Researcher: The target is ribonuclease VapC.

Target sequence: MTLPVALDTNLLVRLLTNDDPEQARRVADLIDDSSACFVPITVVLELEWVLRGAYQLPREAIIRAFRGLNAIRQLHLEQEEQVLQALEAYAKGLDFADALHLLRSEGCAALVSFDRAFVRKAGELALTPAVQQL

Starting minibinder sequence: MEKKMTYEDLRALVEIAAPKIKEYKEKGKDINSPSISIRHFAKYGDITEEELEELIEEILKELQ

Modeller: The structures and binding effects here are computed, so they are plausible estimates rather than measurements.

Researcher: The first round puts glutamine in place of Phe41, which sits in the binder's second helix against the target's Leu15, Leu16, Gly68, Leu69 and Ile72. What happens?

Modeller: Computed binding goes down sharply, and the binder cannot be placed reliably. A polar amide probably suits this greasy patch poorly. The starting design remains the template, the best so far, on which each change is made.

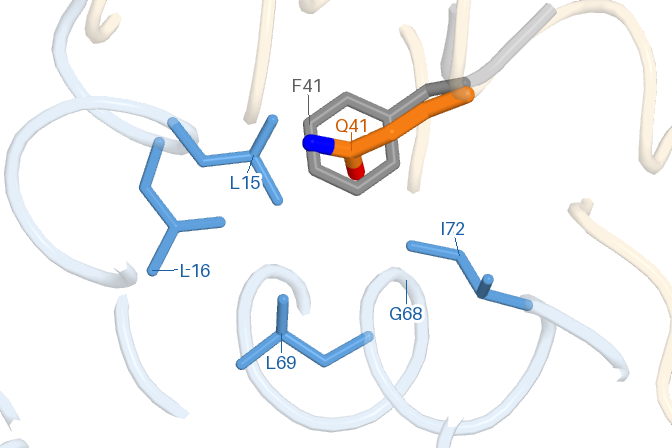
Glutamine (orange) in place of the binder's Phe41 (gray), with target Leu15, Leu16, Gly68, Leu69 and Ile72 (blue). These views use one predicted model apiece and draw its polar contacts as dashes; the discussion ignores those that don't recur across predictions.

Researcher: What about arginine in place of Tyr24, which rests on the target's Pro21 from the first helix?

Modeller: Computed binding goes down. Arginine still reaches Pro21, and the backbone of binder Pro34 gains a hydrogen bond to target Asn18, but a flat ring may cover proline better than a flexible, charged chain.

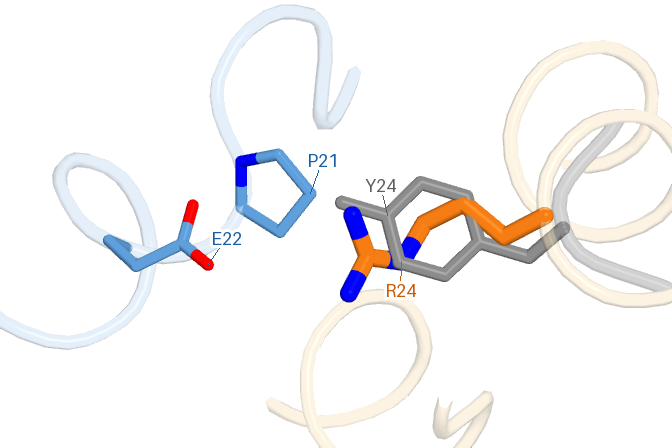
Arginine in place of Tyr24, with target Pro21 and Glu22.

Researcher: And alanine in place of Phe41, on the patch around the target's Leu15 and Ile72?

Modeller: Computed binding falls a long way. Alanine makes no lasting contact, and binder Pro34 leaves target Pro21. A methyl group seems too small to fill the space.

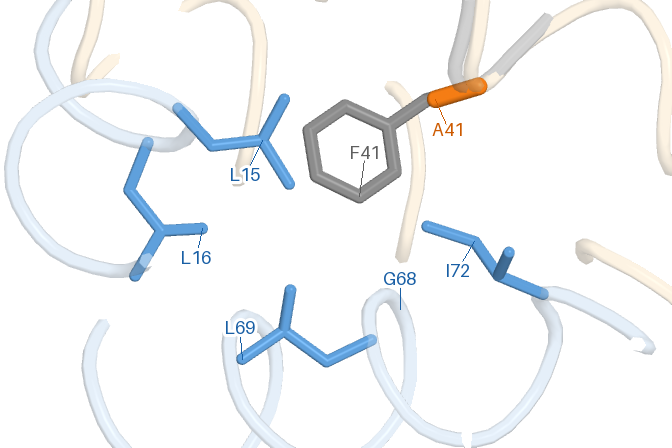
Alanine in place of Phe41, with target Leu15, Leu16, Gly68, Leu69 and Ile72.

Researcher: How does leucine in place of Phe41 fare on that patch?

Modeller: Computed binding goes down, though less than with alanine. Leucine touches only the target's Ile72, suggesting that it supplies the oily character without the ring's reach.

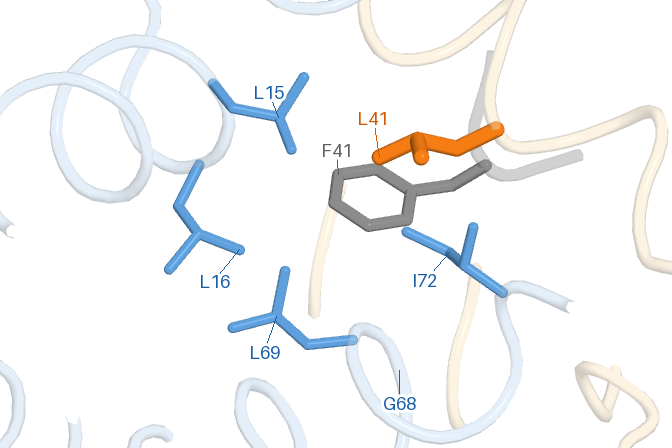
Leucine in place of Phe41, with target Leu15, Leu16, Gly68, Leu69 and Ile72.

Researcher: The binder's opening loop lays Met5 against the target's Gly68 and Ala71. What does arginine in place of Met5 do?

Modeller: It sends computed binding steeply down. No dependable arrangement of the complex emerges, so I can only infer that this small nonpolar surface accommodates methionine better than a bulky, charged group.

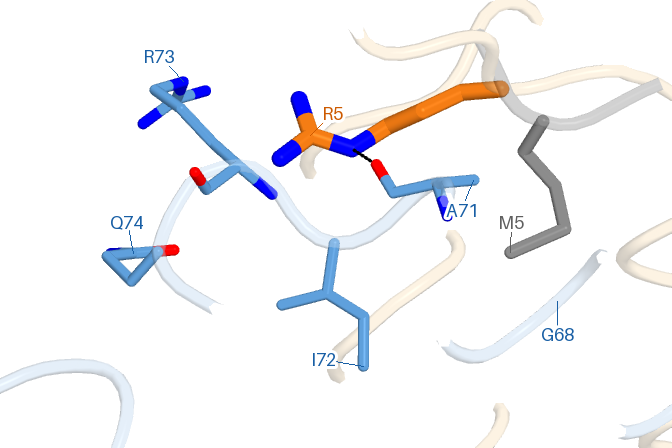
Arginine in place of Met5, with target Gly68, Ala71, Ile72, Arg73 and Gln74.

Researcher: Next is leucine in place of Ser33, a second-helix residue that only grazes the target's Asn18 and Pro21.

Modeller: Computed binding goes up, and this becomes the template. Leucine lies against the target's Pro21, Glu22 and Arg25. It probably buries the proline ring and the carbon stems of the charged residues, which serine is too short to cover.

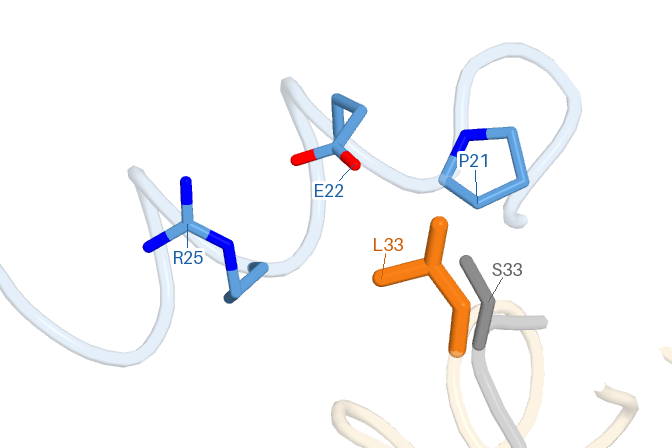
Leucine in place of Ser33, with target Pro21, Glu22 and Arg25.

Researcher: With Leu33 carried forward, what about histidine in place of Asp9? That first-helix aspartate forms salt bridges with the target's Arg64 and Arg67.

Modeller: There is a large drop in computed binding. Histidine touches target Arg67 and Gly68, but the salt bridges vanish. Being mostly neutral, it presumably cannot stand in for a negative charge beside arginines.

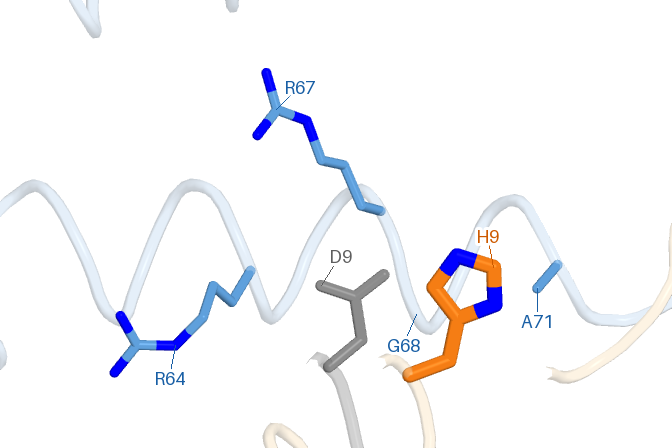
Histidine in place of Asp9, with target Arg64, Arg67, Gly68 and Ala71.

Researcher: And phenylalanine in place of Leu13, which meets the target's Ala65 from the first helix?

Modeller: Computed binding goes far down. The ring contacts target Leu16 and Gly68 instead, while binder Met5 loses Gly68 and binder Asp9 loses its salt bridge to target Arg64. The extra bulk may displace its neighbours.

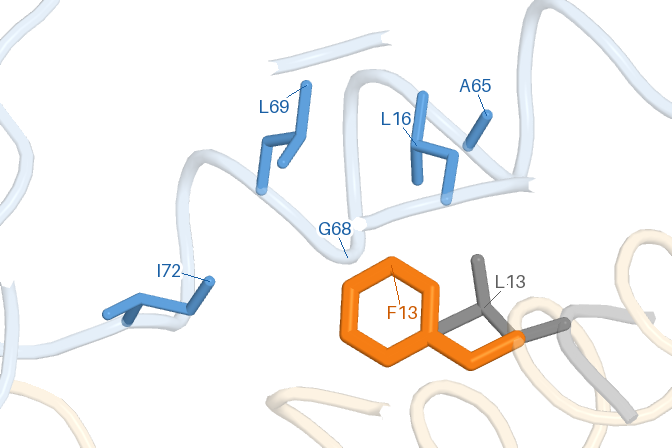
Phenylalanine in place of Leu13, with target Leu16, Ala65, Gly68, Leu69 and Ile72.

Researcher: Further along that helix, Ala17 touches the target's Asn18. What comes of isoleucine in place of Ala17?

Modeller: Computed binding drops heavily, leaving the binder's position uncertain. The helix may pass too close to the target here to admit a branched side chain.

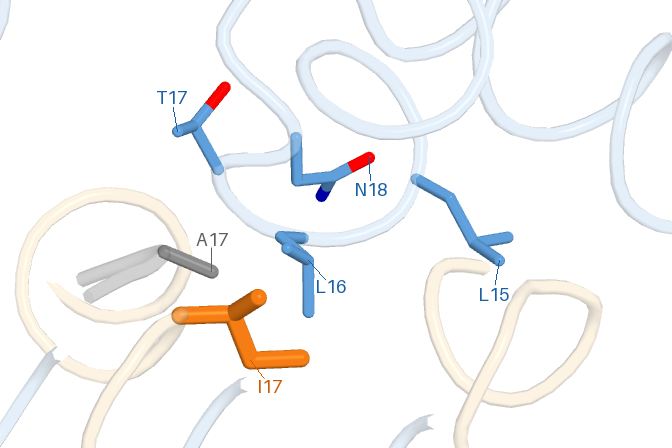
Isoleucine in place of Ala17, with target Leu15, Leu16, Thr17 and Asn18.

Researcher: What does leucine in place of Phe41 do on the Leu33 template, where the ring covers the same hydrophobic patch?

Modeller: Down goes computed binding, this time by a wide margin. Leucine keeps the target's Leu15 and Ile72 but misses Leu16, Gly68 and Leu69, again suggesting an underfilled site.

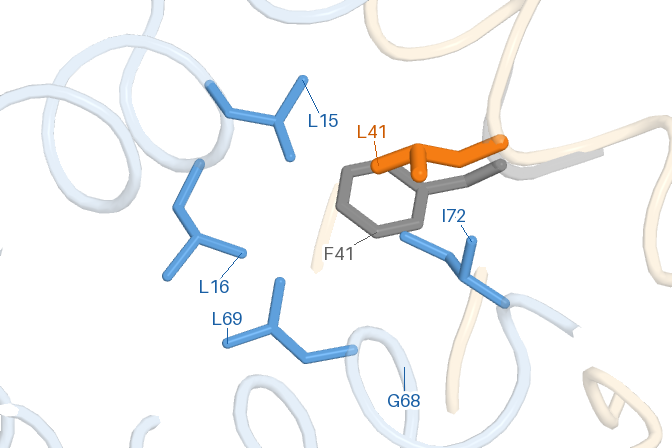
Leucine in place of Phe41, with target Leu15, Leu16, Gly68, Leu69 and Ile72.

Researcher: How about leucine in place of Pro34, which leans on the target's Pro21 early in the second helix?

Modeller: Computed binding goes down greatly. Leucine touches target Asn18 and Pro21, but binder Ala17 loses the former and binder Lys20 the latter. Compact, rigid proline may let both helices settle against this target loop.

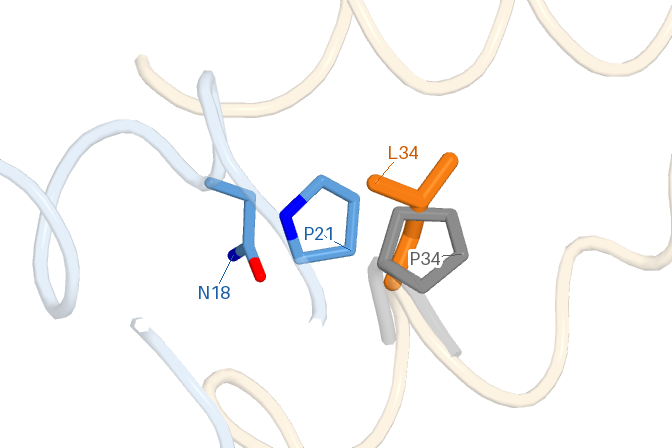
Leucine in place of Pro34, with target Asn18 and Pro21.

Researcher: And lysine in place of Ile16, the first-helix residue against the target's Thr17 and Leu57?

Modeller: That takes computed binding far down, with no trustworthy placement of the binder. Burying a charge against a largely nonpolar surface is a likely cost.

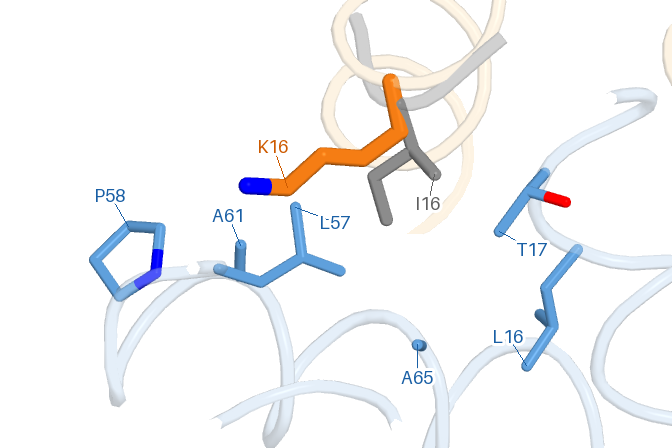
Lysine in place of Ile16, laid onto the earlier design's pose, with target Leu16, Thr17, Leu57, Pro58, Ala61 and Ala65.

Researcher: In the second helix, His40 contacts the target's Ala28, Ile31 and Ile72 and hydrogen-bonds to its Asp32. What about phenylalanine in place of His40?

Modeller: Computed binding goes up, so Phe40 joins Leu33 in the template. The ring gives up the hydrogen bond, yet touches all those residues and also target Leu15. This mostly hydrophobic site probably prefers a nonpolar ring. Elsewhere, the backbones of binder Ala17 and Pro34 gain hydrogen bonds to target Asn18, while binder Ser37 and Ile16 lose target Leu15 and Thr17, respectively.

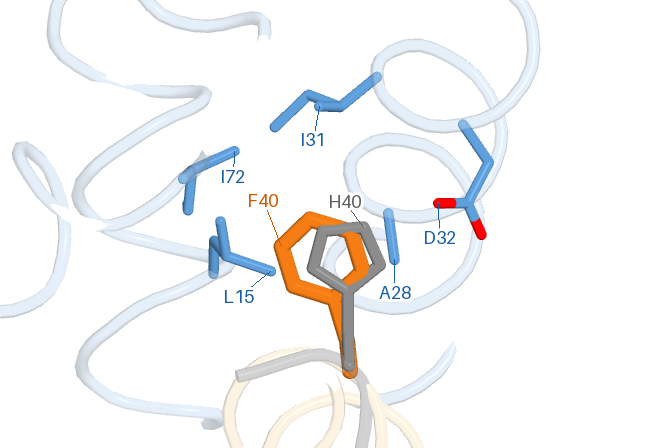
Phenylalanine in place of His40, with target Leu15, Ala28, Ile31, Asp32 and Ile72.

Researcher: A helical turn later, Tyr44 rests on the target's Ile72 and hydrogen-bonds to its Gln74. How does glutamine in place of Tyr44 fare?

Modeller: Computed binding falls sharply. Glutamine keeps those contacts and adds a hydrogen bond to the backbone of target Arg73, so local contacts do not explain it. Distant losses may matter, including binder Lys3's salt bridge to target Glu80.

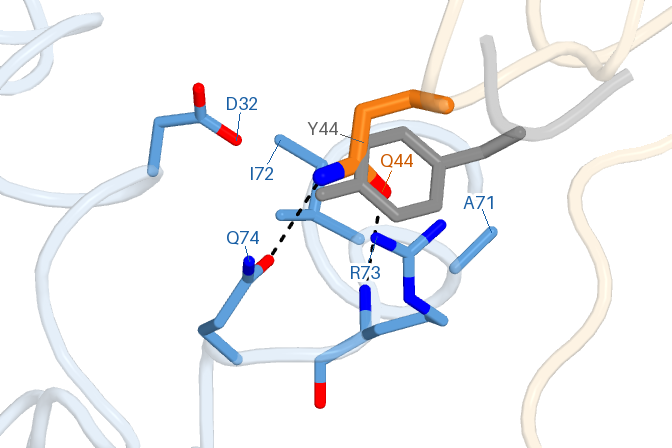
Glutamine in place of Tyr44, with target Asp32, Ala71, Ile72, Arg73 and Gln74.

Researcher: What about phenylalanine in place of Met5, the loop residue on the target's Gly68 and Ala71?

Modeller: Computed binding goes down a great deal. The ring finds no stable contact, binder Lys3 loses its hydrogen bond to the backbone of target Asn70, and binder Ala17 leaves target Asn18. Together with the arginine result, this suggests a need for a slim, flexible, uncharged chain.

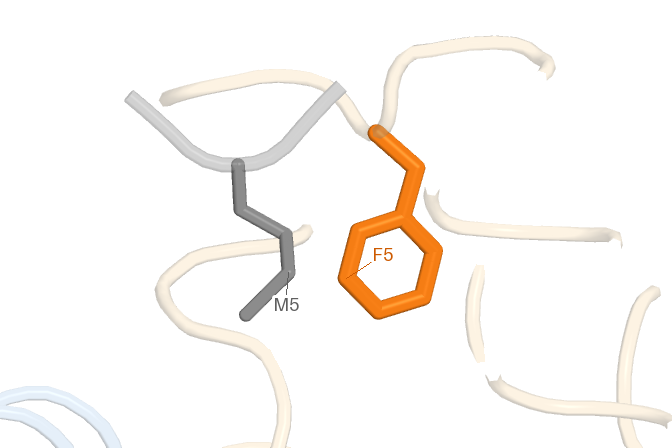
Phenylalanine in place of Met5, with the old binder laid onto the new pose and no target residue near enough to draw.

Researcher: And phenylalanine in place of Leu13 on the Phe40 template, where leucine still meets the target's Ala65?

Modeller: Again computed binding goes steeply down. The ring keeps Ala65 and adds target Leu16 and Gly68, but binder Lys3 and Ala17 lose their hydrogen bonds to target Asn70 and Asn18. The larger side chain seems to gain local contact at the expense of the overall fit.

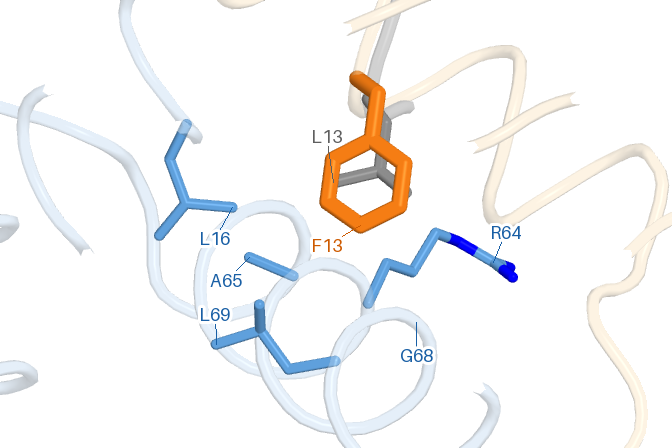
Phenylalanine in place of Leu13, with target Leu16, Arg64, Ala65, Gly68 and Leu69.

Researcher: Which design is best overall?

Modeller: The one with leucine in place of Ser33 and phenylalanine in place of His40. Its computed binding is far above the start's, and its interface is predicted with confidence.

Final sequence: MEKKMTYEDLRALVEIAAPKIKEYKEKGKDINLPSISIRFFAKYGDITEEELEELIEEILKELQ

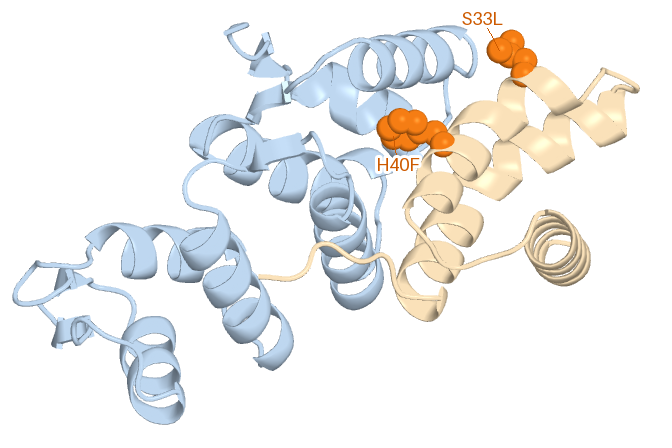
The final complex, with the target pale blue, the binder pale orange and the changed side chains, Leu33 and Phe40, as orange spheres.

Researcher: So what does this target want from a binder?

Modeller: The predictions favor aromatic rings along the second helix: Phe40 and Phe41 over the target's Leu15 and Ile72, and Tyr44 beside its Ile72 and Gln74. Around target Pro21, they favor the binder's Leu33, Pro34 and Tyr24. The binder's Met5, Leu13, Ile16 and Ala17 supply nonpolar contacts where shape appears to matter.

At the edges, the favored design pairs opposite charges: binder Asp9 with target Arg64 and Arg67, and binder Lys3 and Lys43 with target Glu80 and Asp32, though no round tests those lysines.

The predictions argue against smaller or polar side chains at binder position 41, positive charges at 5 and 16, extra bulk at 5, 13, 17 and 34, and giving up the acid at 9 or the tyrosines at 24 and 44.